# Nanobody substitutions at the interface with a QdtA cupin protein

The target was the sugar 3,4-ketoisomerase QdtA cupin domain-containing protein from *Methylobacterium*.

Target sequence: MIYREIIEGADLVPQVVHSDARGNLVSFEEFGNVPFCPKRVFVIMSDRPGQDRGGHANSCDELISVISGAVTIEIDNGRTRSSVRLDSFDEALWIRAGILIVLKDFAPGTALVVCASERYEDTRHFDRPRMIVKRLVCPA

Starting nanobody (VHH), numbered sequentially along the chain: QLQLVESGGGLVQAGGSLRLSCTASGSVLAMGWFRQGPGKEREFVAVIYWNTGRTYYVDSVKGRFTISRDNAKNTLYLQMNSLKSEDTAVYYCAAQGETNNREKYWGKGTRVTVSS

Folding the sequences together gives this model.
Amino acid sequence: MIYREIIEGADLVPQVVHSDARGNLVSFEEFGNVPFCPKRVFVIMSDRPGQDRGGHANSCDELISVISGAVTIEIDNGRTRSSVRLDSFDEALWIRAGILIVLKDFAPGTALVVCASERYEDTRHFDRPRMIVKRLVCPA
Amino acid sequence: QLQLVESGGGLVQAGGSLRLSCTASGSVLAMGWFRQGPGKEREFVAVIYWNTGRTYYVDSVKGRFTISRDNAKNTLYLQMNSLKSEDTAVYYCAAQGETNNREKYWGKGTRVTVSS
């Protein structure tokens, strides 16, 4: 894969960024930038310092993009732990189903866009890593 | 179909230099180099993000190899300096396509042999 693996099940994925004198534009055109078929997109806004998020593993894949600010993401696949700082929209973090993550150390004014492979109502949460979930196939 | 054509491989003495090139036939999101040494699995060497120029390198080549691009020629380069015998491998160009970035493309590879 041309993606940069952080640990098994978590990769940095290049994102389309169009830049000119006006600034940057990141496009989610037909979700071609997403390595799975998303069922849900949601935004996390951090207006208050010191508020961690996560601490669970999801039954779905996620692609986490920072569009403003920065966040540290702790990652645990059950065998290896690591950490990555997302601070630019030219890459995003792809988390496979069953990877436990914690989002912490949000910079002021941070906004994240998250694509997920399951609807909210279909998503299970685990308190430990469970990296045995097969990749989901669209259009479930 | 995105096609990748590598060139620049060859035989070089340890301590020498070599420059690899790879031309892509269409738009790319990122391009990089991988290598496969004798009896080894293919390993990441370096990547450059096409629009922003962000780069990553495997630790073993940092300070010796430089990845770069020429957007006008749609061409990726790898400048390899201070070559060591452990750099001997088939070097593969790889690309992530811009219009279908779920697909990755590989070149056929170019052989680099570093002699003592």

All structures and changes in binding came from computation rather than measurement.

## Round 1: N101V

Predicted affinity increased with N101V, which was carried forward. The binder's Asn101 had hydrogen-bonded to the backbone of target Gly32 and Asn33. Valine made main-chain hydrogen bonds to target Tyr3 and Gly32 and nestled among Val13, Asn33, Val34 and Pro35. This largely nonpolar patch probably suited a branched hydrocarbon better than an amide.

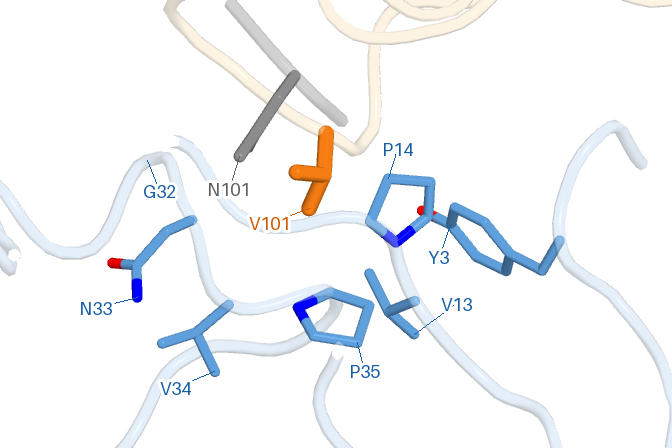
N101V, with the old side chain gray, the new one orange, and target residues including Tyr3, Val13 and Pro35 blue. These views use one predicted model apiece and draw its polar contacts as dashes; the text follows the consensus of the predictions, so the two can differ.

## Round 2: Y49R

Y49R came out far behind the parent sequence in the prediction and was dropped. The binder's Tyr49 had rested against target Pro14, Asp90 and Glu91, hydrogen-bonding to the last. Although arginine might seem a match for two acidic residues, the variant could not be placed reliably, suggesting that the phenolic ring mattered more than complementary charge.

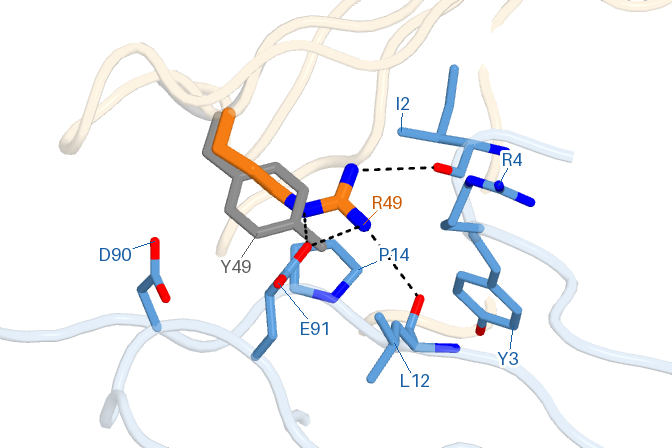
Y49R beside target Pro14, Asp90 and Glu91.

## Round 3: K104F

The predicted effect of K104F was essentially neutral, and the binder kept Lys104. Lysine had contacted target Met1, whereas phenylalanine reached both Met1 and Ile2. The extra nonpolar contact at the chain's end apparently offered little net benefit.

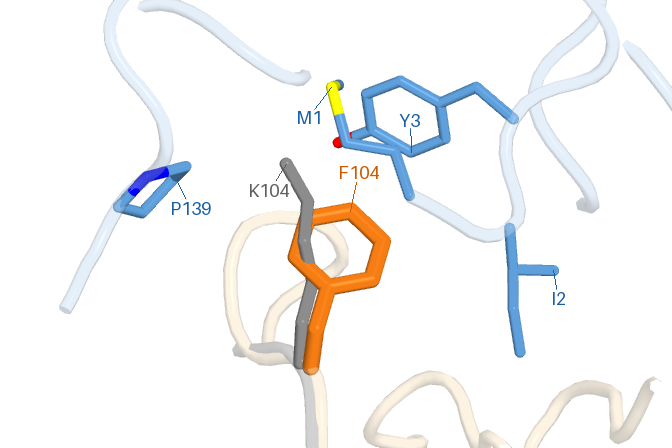
K104F near target Met1, Ile2 and Tyr3.

## Round 4: G32Y

G32Y was predicted to stabilize the complex and joined N101V in the parent sequence. The binder's Gly32 had only grazed target Ile2, while tyrosine lay against Ile2 and Tyr3, plausibly filling space that glycine left empty. Elsewhere, binder Gln96 gained a hydrogen bond to the target's Ile2 backbone, and binder Arg54 lost its salt bridge to target Glu91.

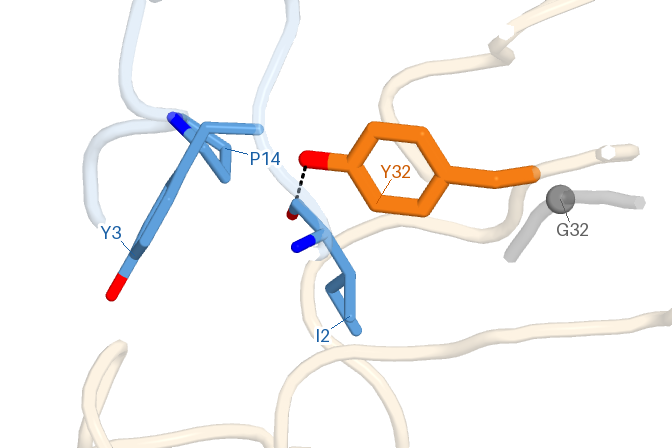
G32Y with target Ile2, Tyr3 and Pro14.

## Round 5: V47Y

With V47Y, predicted affinity decreased, so valine stayed. Binder Val47 had scarcely reached target Arg4, and tyrosine made fuller contact with it. However, binder Phe44 lost that same arginine, while binder Ala94 lost its contact with target Ile2 and Gln96 its hydrogen bond there. The larger ring may have unsettled its neighbours.

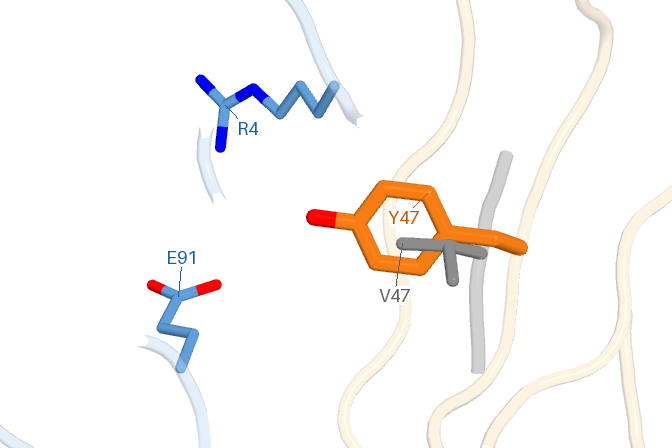
V47Y alongside target Arg4 and Glu91.

## Round 6: Y49R

Repeated on the G32Y/N101V parent sequence, Y49R had a strongly negative predicted effect and was again discarded. No dependable binding arrangement emerged to replace the tyrosine's contacts with target Pro14, Asp90 and Glu91. The binder's added Tyr32 evidently could not compensate.

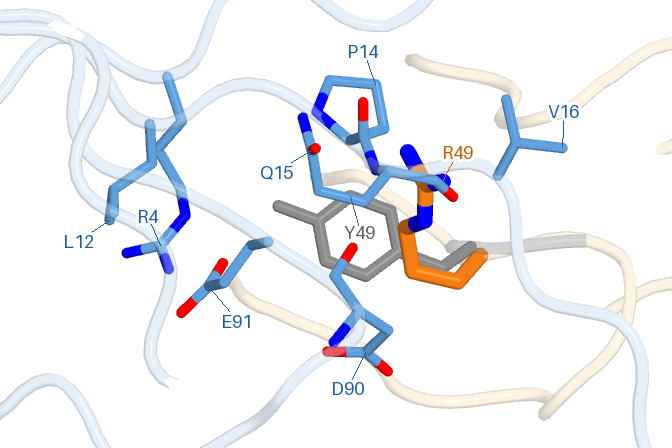
Y49R overlaid on the earlier design's pose, near target Pro14, Asp90 and Glu91.

## Round 7: R102V

R102V was predicted to destabilize the complex severely and was rejected. Binder Arg102 had hydrogen-bonded to the backbone of target Phe31 and Val34 and leaned on Pro35 and Cys138. The variant's placement was uncertain, but valine's short side chain cannot donate hydrogen bonds, so an anchor to this loop was probably lost.

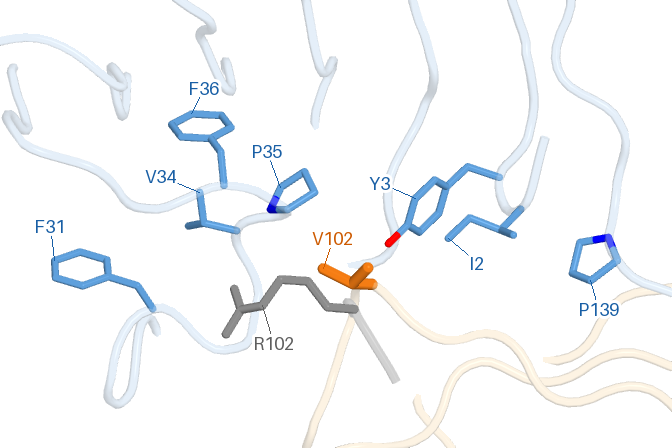
R102V with target Phe31, Val34 and Pro35.

## Round 8: N100L

Predicted affinity decreased sharply with N100L, which was set aside. Both asparagine and leucine only brushed target Gly32, so direct contacts did not explain the result. The cost may have been indirect: although some contacts formed elsewhere, binder Leu29 parted from target Pro14, and binder Val101 from target Val13.

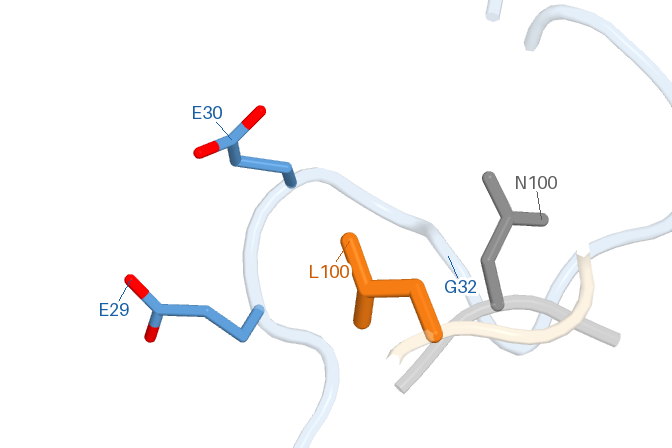
N100L near target Glu29, Glu30 and Gly32.

## Round 9: E98L

E98L came out far behind in the prediction, and the binder retained Glu98. Either side chain made only marginal contact with target Val16, and the sole change was an added contact between binder Gln96 and target Tyr3. These contacts left the large penalty unexplained.

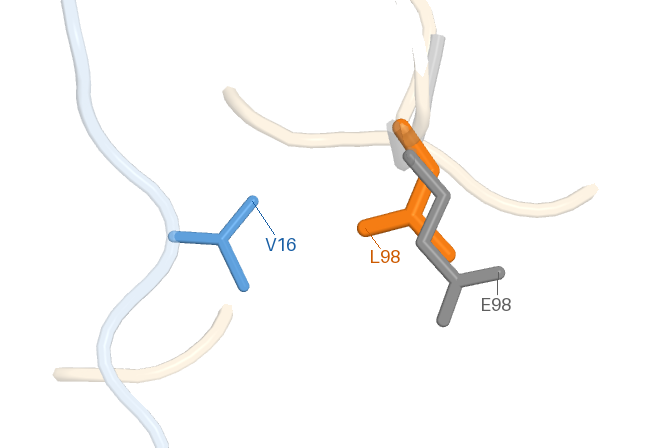
E98L beside target Val16.

## Round 10: R102W

The predicted effect of R102W was strongly negative, leaving the parent sequence unchanged. Tryptophan contacted target Met1 and Pro35 but made neither of arginine's hydrogen bonds to the target backbone. Binder Leu29 and Ala30 also lost touch with target Pro14. Together with R102V, this suggested that hydrophobic surface could not replace arginine's far-reaching hydrogen-bond donors.

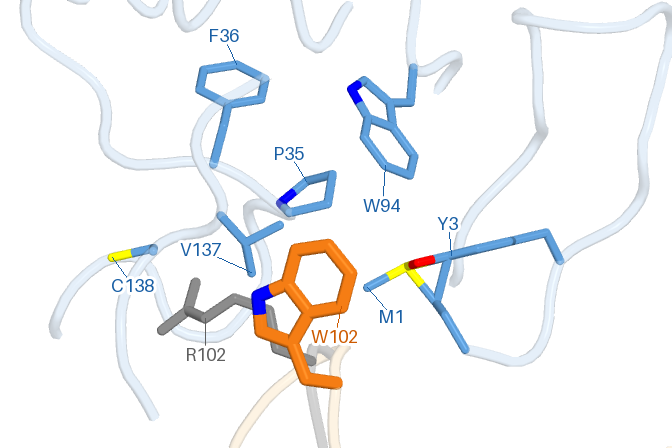
R102W among target Met1, Pro35 and Cys138.

## Round 11: Y32F

Y32F was predicted to destabilize the complex greatly, so the binder kept Tyr32. Phenylalanine still met target Ile2 but no longer reached Tyr3. Since the two side chains differ only by a hydroxyl, that group probably extended or oriented the ring's contact, although no hydrogen bond was identified for it.

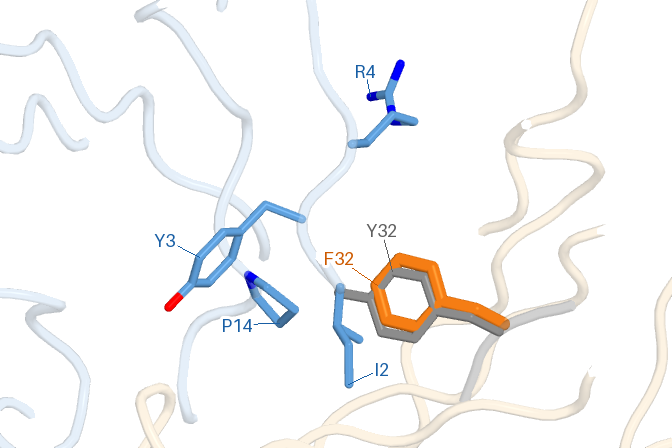
Y32F next to target Ile2 and Tyr3.

## Round 12: N100T

N100T came out about level with the parent sequence in the prediction and was not adopted. Threonine settled against target Gly32, which asparagine had hardly touched, and hydrogen-bonded to its backbone. The contrast with leucine suggested that small polar residues were tolerated here, even though closer contact brought no clear gain.

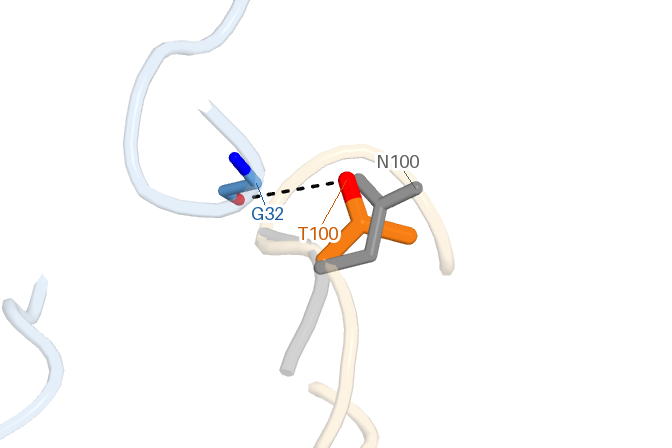
N100T beside target Gly32.

## Round 13: K104L

Predicted affinity decreased with K104L, and lysine remained. In this parent sequence, binder Lys104 lay against target Ile2 and Tyr3. Leucine held only Ile2, which binder Ala94 no longer touched. Reduced reach seemed a likelier cause than lost charge, since uncharged phenylalanine had been tolerated, albeit before G32Y.

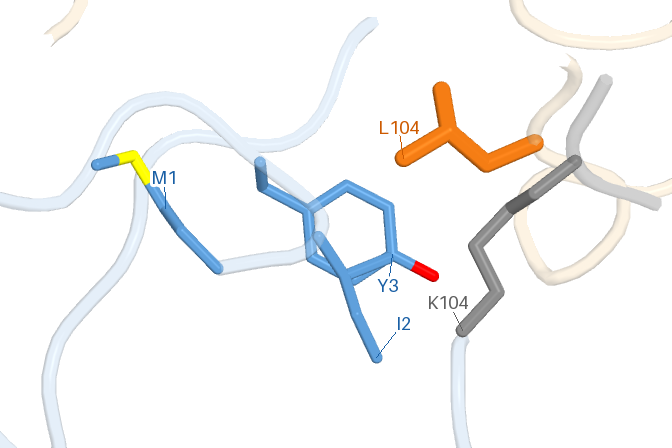
K104L with target Met1, Ile2 and Tyr3.

## Round 14: R54N

R54N left predicted affinity about the same and was not retained. Binder Arg54 had formed a hydrogen bond to target Ser88 and a salt bridge with Asp90. Asparagine replaced these with a hydrogen bond to Asp90, implying that positive charge was dispensable here.

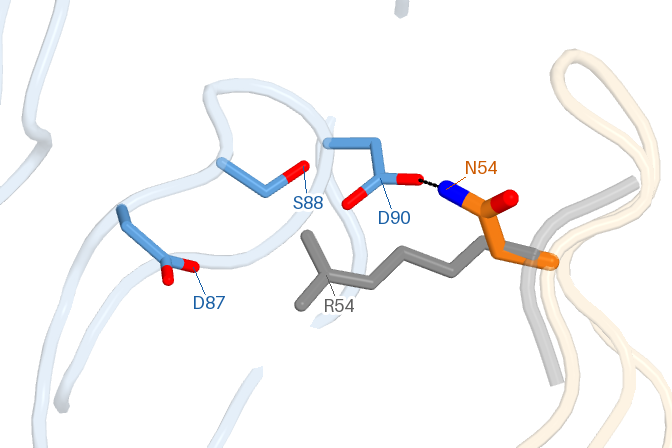
R54N near target Asp87, Ser88 and Asp90.

## Round 15: R54S

R54S came out ahead in the prediction and entered the parent sequence. Serine likewise exchanged arginine's interactions for a hydrogen bond to target Asp90. The contacts did not explain its advantage over asparagine, though a smaller side chain may have been easier to accommodate beside this loop.

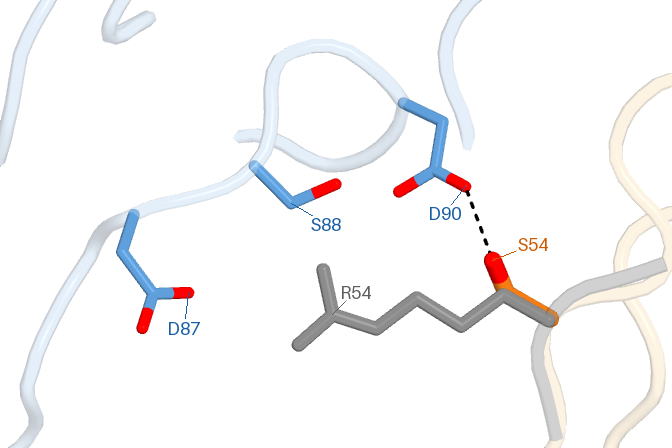
R54S near target Asp87, Ser88 and Asp90.

## Round 16: Y32A

Y32A had a large negative predicted effect and was discarded. Alanine preserved contact with target Ile2 but lost Tyr3, and the nanobody shifted, drawing its Leu29 away from target Pro14 and Gln15 and its Ala30 away from Pro14. As with phenylalanine, the result suggested that this position needed to span both Ile2 and Tyr3.

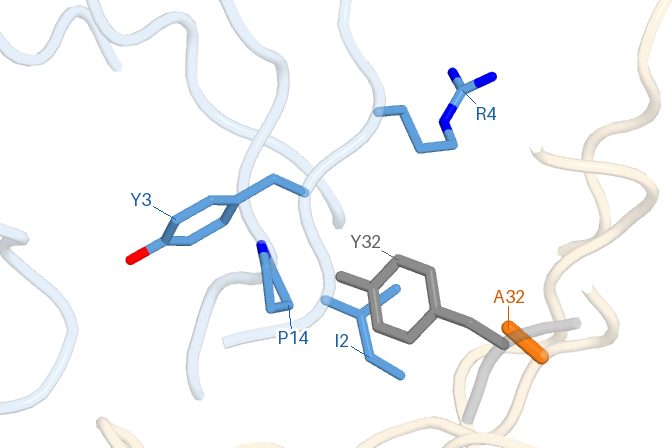
Y32A with target Ile2, Tyr3 and Pro14.

## G32Y/R54S/N101V

The best design of the series carried G32Y/R54S/N101V and came out far ahead of the starting nanobody in the prediction. Its interface was modelled with moderate confidence.

Final sequence: QLQLVESGGGLVQAGGSLRLSCTASGSVLAMYWFRQGPGKEREFVAVIYWNTGSTYYVDSVKGRFTISRDNAKNTLYLQMNSLKSEDTAVYYCAAQGETNVREKYWGKGTRVTVSS

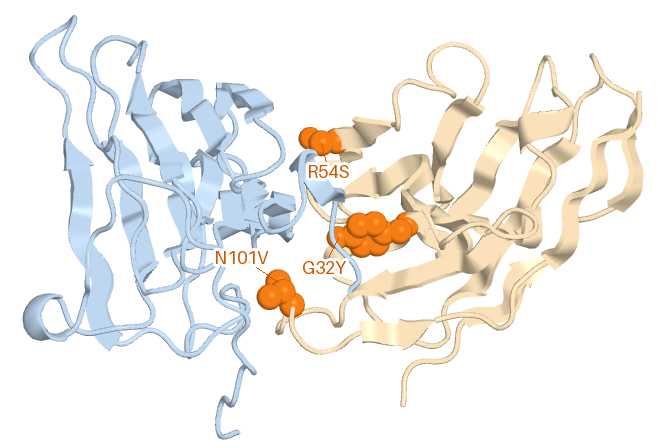
The final complex, with the target pale blue, the binder pale orange and the side chains of G32Y/R54S/N101V as orange spheres.

The predictions favored a binder that enclosed the target's N-terminus, with binder Tyr32 spanning target Ile2 and Tyr3, and binder Phe34, Ala94, Gln96, Lys104 and Trp106 also meeting Ile2. Along the target loop around Val34 and Pro35, they favored a compact hydrophobic valine at binder position 101 and an arginine at 102 to hydrogen-bond to the backbone. At the target's acidic Asp90 and Glu91, neutral hydroxyl-bearing residues, binder Tyr49 and Ser54, were preferred to arginine.

The predictions argued against trimming the binder's Tyr32, putting arginine at 49, replacing Arg102 with a hydrophobic residue, enlarging Val47 to tyrosine, or introducing leucine at 98, 100 or 104. Binder Glu98 and Asn100 were best left polar, despite having little direct contact with the target.